The target is an LTD domain-containing protein from Verrucomicrobiota.

Target sequence: MAWQIQITRAKPNPAGKDKSHGYPIPEQLLGEWVDLKNVGDAAVNLSTLHLANAQFGPACQLRKEAQIYWNGPSSVILQPGESVRVHTGREVNAWRMPQEDRNGVHYNSYANRGSFVLNNECGDILSVWWQGQDQQWHREDAASYDPYPPEGQALQRSGDKLVPAYSYASR

Starting minibinder: MKKSPEELLRDLGEVLEEIYISIKLGFMRTKTLNRVMNTLRDIFSQIIESGDEELIKKAQEVAKSKGFKLYLYEDDFIIEEID

The predicted pose of the binder on its target:
């Protein structure tokens, strides 16, 4: 296939998430996000793409490797080199986003959830899927992050992991 | 004052209509999102600074006509979709 999607960044622990007390404000929900980039040489309709995270039990035992929480809209053709940010929160609140949560991508899309999706305590496994003609699912990409991601920090792709992007210019 | 109440209400209706269409499409381009945010924040700040309770009620009626519920919470406007 000529198109190729990579999970490049994520912000799983936006400022205030641990203090939401079960009623998150829109900025917190929109501050939880995952970036997808077309790193291939052909365009892809976003409706081809499905974003999932994992499900964990109380002891962080993996219960489900992938649970889809965002289905791409058919209105967007993602060109080579273009990126989309998938926000957990609702599009109706998008106007409330601070600059740091909306910039750095070509498109912003929304899972329109009323509660957080990405796991902090256990870390998480993010994966992008597409469905073949036989309705078989194919994993296009996957990346994981460690438990307790730093509050308010975007994680960067490094190998199969998403990690904080700090301590580069200390030299 | 930069805009009249009538101009504020018209501009609010236009930007909310744009948001409604974007929600149906499931995305917003980053440049469009930045413009929409600036427009809404400017409109809302002028309405709040006016202290005009009737203007607030009219803004809520405009929002309802575009498919949204608009209300004040802690000196900030909240927009919700009507079910």
């Amino acid at each position: 296939m000529a198109w190729q999607i990579q999970i490049t960044r994520a912000k799983p622990n936006p400022a205030g998430k641990d203090k939401s007390h079960g009623y998150p404000i829109p900025e917190q929900l929109l501050g939880e996000w995952v970036d997808l980039k077309n790193v291939g040489d052909a365009a892809v309709n976003l409706s081809t793409l499905h974003l999932a995270n994992a499900q964990f039990g109380p002891a962080c035992q993996l219960r489900k490797e992938a649970q889809i929480y965002w289905n791409g809209p058919s209105s967007v053709i993602l060109q080579p080199g273009e990126s989309v940010r998938v926000h957990t929160g609702r599009e109706v609140n998008a106007w409330r986003m601070p600059q740091e949560d909306r910039n750095g991508v070509h498109y912003n899309s929304y899972a329109n959830r009323g509660s957080f999706v990405l796991n902090n305590e256990c870390g998480d496994i993010l994966s992008v899927w597409w469905q073949g003609q036989d309705q078989q699912w194919h994993r296009e990409d996957a990346a994981s992050y460690d438990p307790y991601p730093p509050e308010g920090q975007a994680l960067q792709r490094s190998g199969d992991k998403l990690v904080p992007a700090y301590s580069y210019a200390s030299r | 004052m930069k805009k009249s109440p009538e101009e504020l209400l018209r501009d609010l209706g236009e930007v909310l209509e744009e948001i409604y269409i974007s929600i149906k499409l499931g995305f917003m381009r980053t440049k469009t999102l930045n413009r929409v945010m600036n427009t809404l924040r400017d409109i809302f700040s002028q309405i709040i600074e006016s202290g005009d309770e009737e203007l607030i009620k009219k803004a809520q009626e405009v929002a309802k006509s575009k498919g949204f519920k608009l209300y004040l919470y802690e000196d900030d406007f909240i927009i919700e979709e009507i079910d």

All structures and binding outcomes here are computational predictions, and none comes from an assay.

For the mutant with arginine 41 changed to alanine, in the binder's second helix, the predicted affinity declines. Arg41 only brushes the target's Trp95, Arg96 and Met97, and alanine keeps no steady contact. The binder's Thr30 gains a hydrogen bond to the backbone of target His106, but this apparently cannot make up for losing the long side chain. The starting design remains the template, meaning the best design so far.

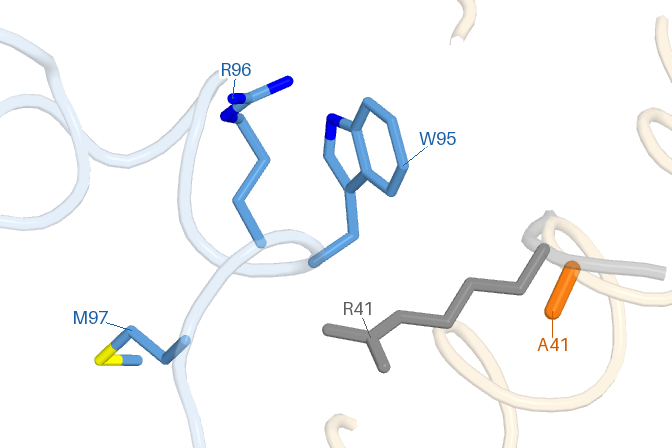
Arginine 41 to alanine near target Trp95, Arg96 and Met97, with the old side chain gray, the new one orange and target residues blue. Dashes in these pictures mark polar contacts in a single prediction; the text counts only contacts that most of the models share.

Changing isoleucine 23 to asparagine, in the first helix, gives a mutant that is predicted to bind far less strongly than the template. Ile23 rests against the target's Glu91 and Val92, whereas the mutant cannot be placed reliably on the target. A polar amide is probably a poor substitute for hydrocarbon next to a valine, and Ile23 stays.

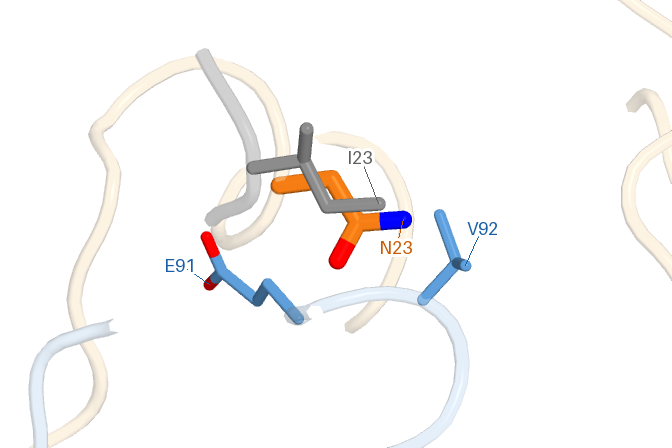
Isoleucine 23 to asparagine, with target Glu91 and Val92.

Leucine 40 to asparagine, in the second helix, appears highly detrimental to predicted binding. Leu40 lies against the target's Trp95, and with asparagine no dependable binding arrangement emerges. The broad indole ring likely needs a nonpolar neighbour here, so the template keeps its leucine.

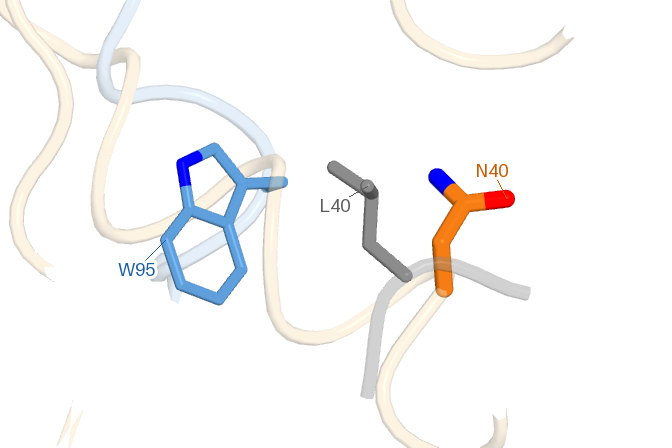
Leucine 40 to asparagine beside target Trp95, with the mutant laid onto the earlier design's pose.

Upon changing leucine 25 to phenylalanine, at the end of the first helix, the complex is expected to form far less readily. Leu25 touches the target's Ser75 and hydrogen bonds to it through its own backbone. The mutant's position on the target is uncertain, so it is only a guess that the ring disturbs this arrangement in the present template. The replacement is dropped.

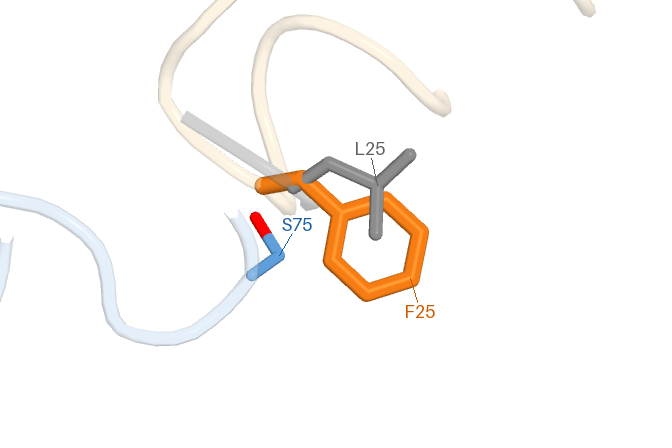
Leucine 25 to phenylalanine, with target Ser75.

For the glutamate 80 to methionine mutant, in the second strand, the computed affinity falls. Both side chains merely graze the target's Val92, so the contacts do not explain the result. Glu80 is retained.

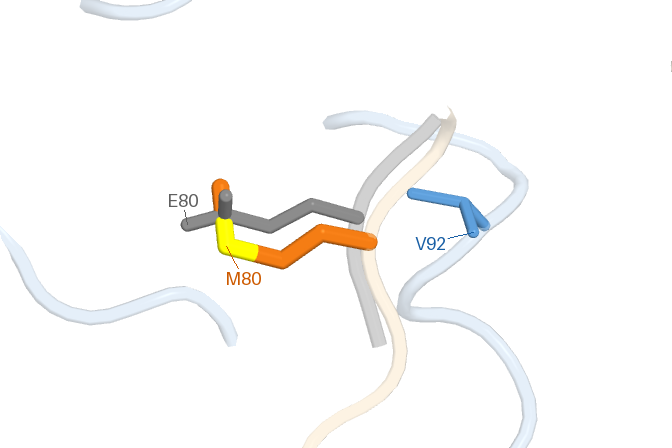
Glutamate 80 to methionine, with target Val92.

It seems from the modelling that the leucine 25 to isoleucine mutant binds much less strongly than the template. Where leucine has packing and a backbone hydrogen bond with target Ser75, this mutant has no convincing docked position. Isoleucine branches closer to the backbone, which may suit the helix end poorly even though it is similarly hydrophobic. The template is unchanged.

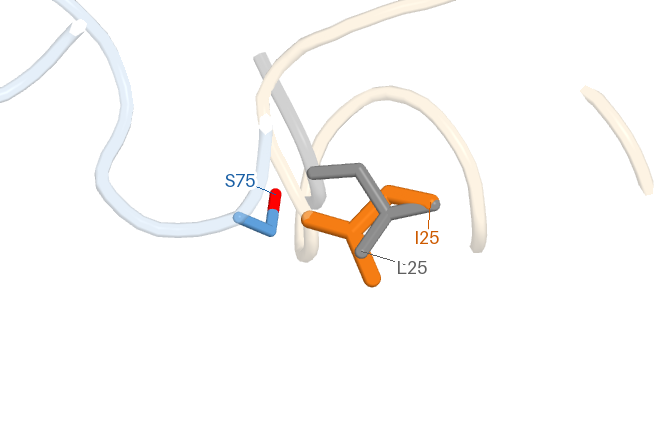
Leucine 25 to isoleucine, with target Ser75.

Isoleucine 79 to leucine, in the second strand, appears beneficial to predicted binding. Ile79 contacts the target's Trp95, while Leu79 reaches both Trp95 and Val92. Moving the branch point outward may let the side chain fit this nonpolar patch more comfortably. This mutant becomes the template.

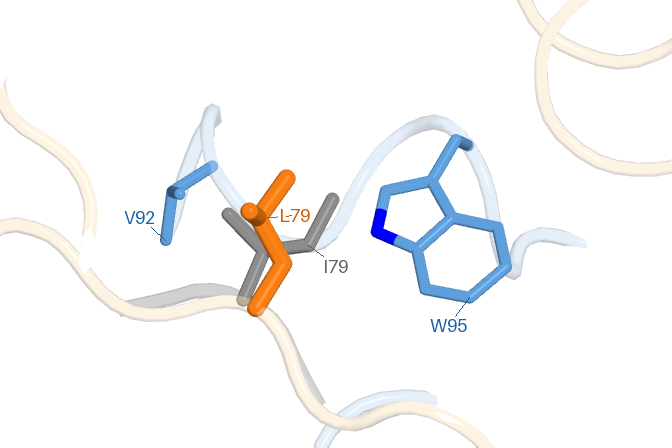
Isoleucine 79 to leucine, with target Val92 and Trp95.

Upon changing isoleucine 19 to histidine, in the first helix, the complex is predicted to form more readily. Ile19 has no lasting contact with the target, but His19 sits against target Glu91 and Val92 and hydrogen bonds to the Val92 backbone. The imidazole offers both a flat surface and polar nitrogens, which plausibly suits a loop with an accessible backbone. Elsewhere, binder Arg41 gains a hydrogen bond to the backbone of target Trp95, and binder Met37 loses its packing against target Met97. His19 is carried forward with Leu79.

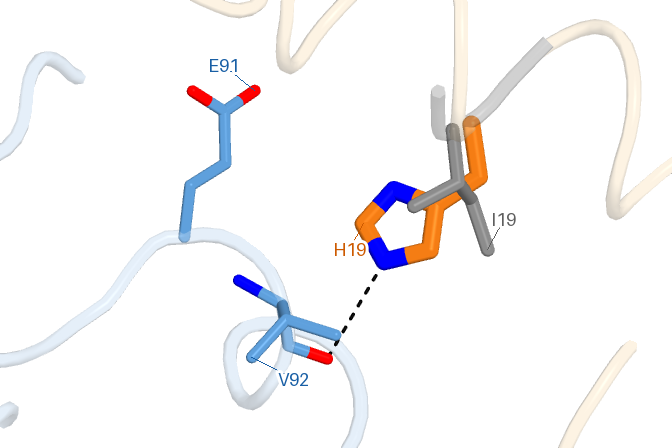
Isoleucine 19 to histidine, with target Glu91 and Val92.

For the leucine 33 to serine mutant, in the second helix, the modelled affinity improves. Leu33 nestles against the target's Ala94, Arg102 and Asn108, while serine hardly reaches Arg102. The gains lie elsewhere: binder Thr30 hydrogen bonds to the backbone of target Tyr107, binder Asn38 bonds to target Gln99, and binder Arg41 leans on target Arg96. In exchange, binder Asp76 loses its salt bridge with Arg96, and binder Leu79 its packing against target Val92. A smaller side chain may let the helix settle into a better position overall. Ser33 joins the template.

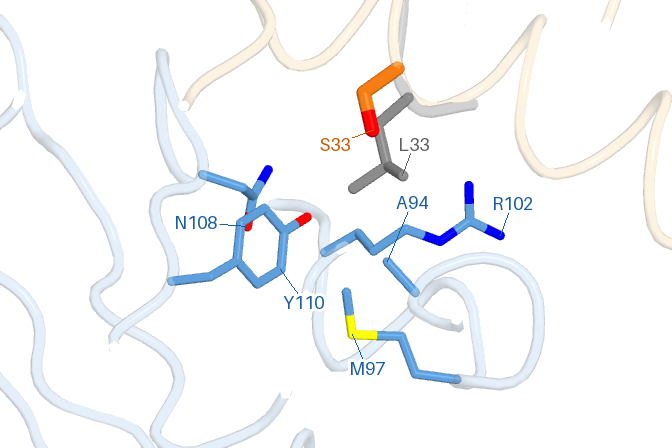
Leucine 33 to serine, with target Ala94, Met97, Arg102, Asn108 and Tyr110.

The phenylalanine 77 to valine mutant, in the second strand, is predicted to bind far more weakly than the template. Phe77 lies against target Trp95, and its backbone hydrogen bonds to target Arg96. With valine there is no trustworthy model of the complex, perhaps because so short a side chain cannot cover the tryptophan as a ring does. Phe77 stays.

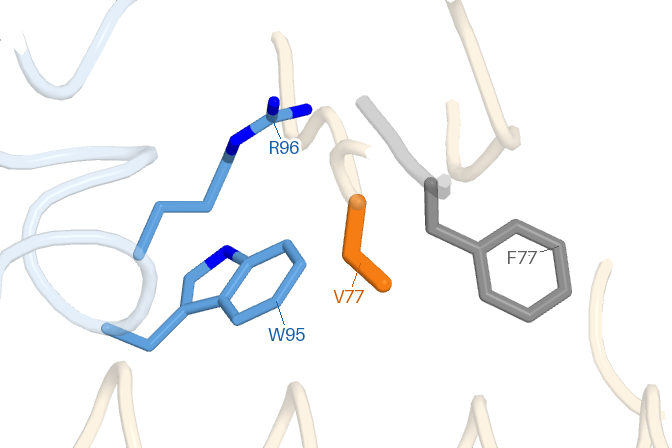
Phenylalanine 77 to valine near target Trp95 and Arg96, with the mutant laid onto the earlier design's pose.

Glutamate 81 to aspartate, further along that strand, appears detrimental to computed binding. Glu81 packs against target Val92, which Asp81 only skims. Binder Arg41 also loses its packing against target Arg96 and its hydrogen bond to that residue's backbone. Since the charge is the same, reach is the likely difference, and glutamate is kept.

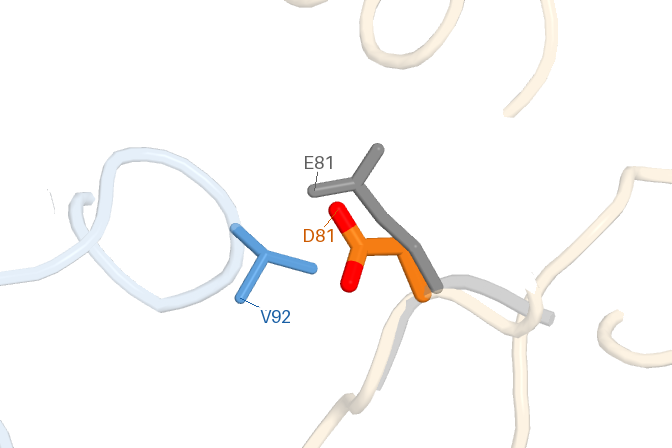
Glutamate 81 to aspartate, with target Val92.

Upon changing leucine 79 to glutamine, the complex is expected to form less readily. In the current template, Leu79's steady contact is a hydrogen bond from its backbone to target Asn93. Glutamine keeps this, touches target Val92 and bonds to its backbone, while binder His19 gains a bond to the backbone of target Glu91. However, binder Leu25 and Thr30 lose their hydrogen bonds to target Ser75 and Tyr107, respectively. The local gains may come at the expense of fit elsewhere, and the replacement is not kept.

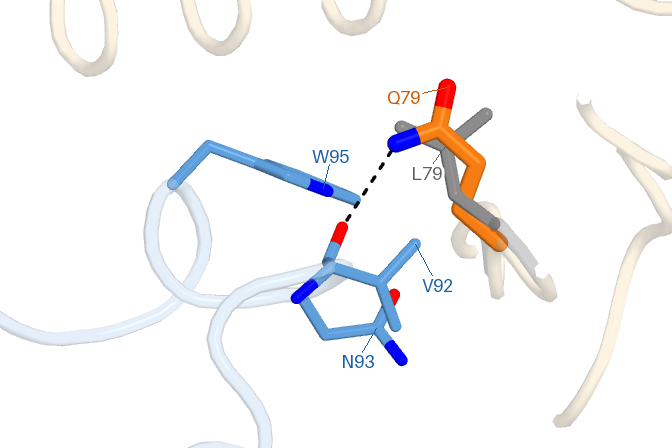
Leucine 79 to glutamine, with target Val92, Asn93 and Trp95.

For the threonine 30 to isoleucine mutant, at the start of the second helix, the predicted affinity declines. Thr30 hydrogen bonds to the target's backbone at Val105, His106 and Tyr107, and also to Asn108. Isoleucine has no hydroxyl and simply rests on His106. Binder Asn38 and Arg41 lose their bonds to target Gln99 and Arg96, although binder Asp76 regains its salt bridge. Losing the polar network probably explains the decline, and Thr30 remains.

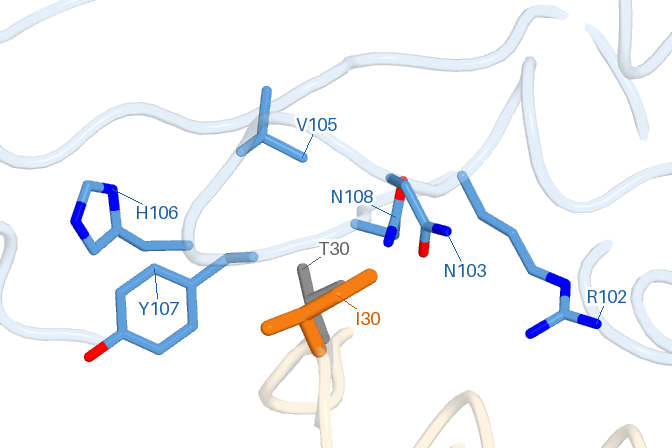
Threonine 30 to isoleucine, with target Arg102, Asn103 and Val105 through Asn108.

It seems from the predictions that changing leucine 79 back to isoleucine makes the mutant bind far less strongly than the template. Ile79 keeps the backbone hydrogen bond to target Asn93 and adds packing against Val92 and Trp95, so the contacts do not account for the loss. Leucine, now favored over isoleucine in two backgrounds, is retained.

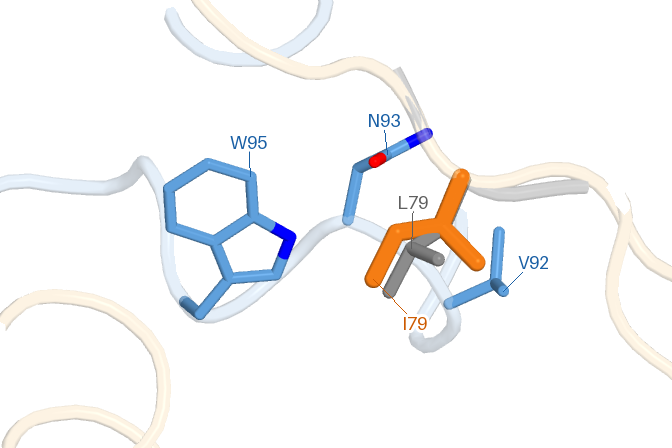
Leucine 79 to isoleucine, with target Val92, Asn93 and Trp95.

Leucine 25 to phenylalanine, made again on the current template, appears inconsequential for predicted binding. The backbone hydrogen bond to target Ser75 gives way to a glancing contact. Binder His19 also loses its packing against target Glu91, and binder Arg41 its hold on target Arg96. The contacts do not show why these losses are tolerated, but the contrast with the earlier large drop suggests that a replacement's effect depends on the surrounding sequence. The template keeps Leu25.

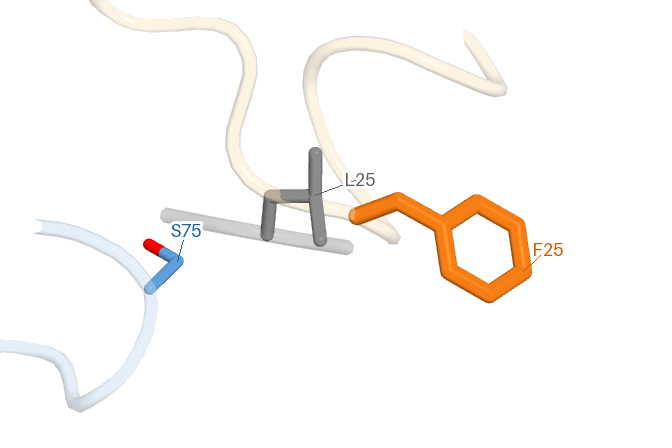
Leucine 25 to phenylalanine, with target Ser75.

The best design combines isoleucine 19 to histidine, leucine 33 to serine and isoleucine 79 to leucine. It is predicted to bind far better than the starting design, and its interface is modelled with confidence.

Final sequence: MKKSPEELLRDLGEVLEEHYISIKLGFMRTKTSNRVMNTLRDIFSQIIESGDEELIKKAQEVAKSKGFKLYLYEDDFILEEID

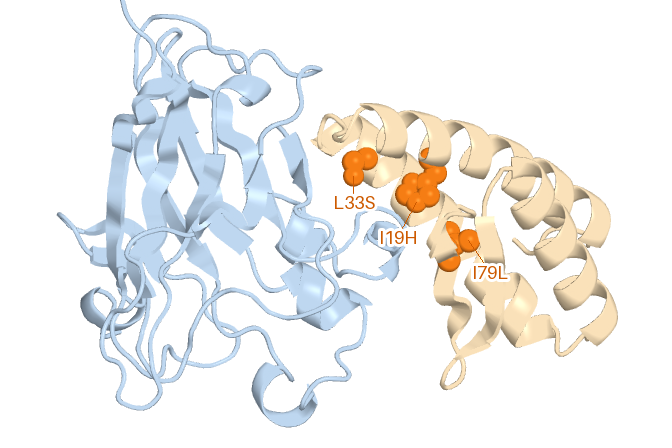
The whole final complex, with the target pale blue, the binder pale orange and the side chains that differ from the start as orange spheres.

For this target, the predictions favor nonpolar cover for Trp95, from binder Met37, Leu40, Phe44 and Phe77, with a long Arg41 alongside. Around target Glu91 and Val92, they favor a hydrophobic Ile23, a His19 that both packs and hydrogen bonds, and the full reach of Glu81. The target's stretch from Gln99 to Asn108 is met by the binder's polar Thr30, Asn34 and Asn38, with a small serine preferred to leucine at position 33. Leucine is the best residue tried at binder position 79, and nothing tried improves on it at 25.

The predictions argue against asparagine at binder positions 23 and 40, shorter side chains at 41, 77 and 81, isoleucine at 25, 30 and 79, glutamine at 79 and methionine at 80. They also favor judging a replacement by the whole interface, since extra contacts at one position can accompany weaker predicted binding.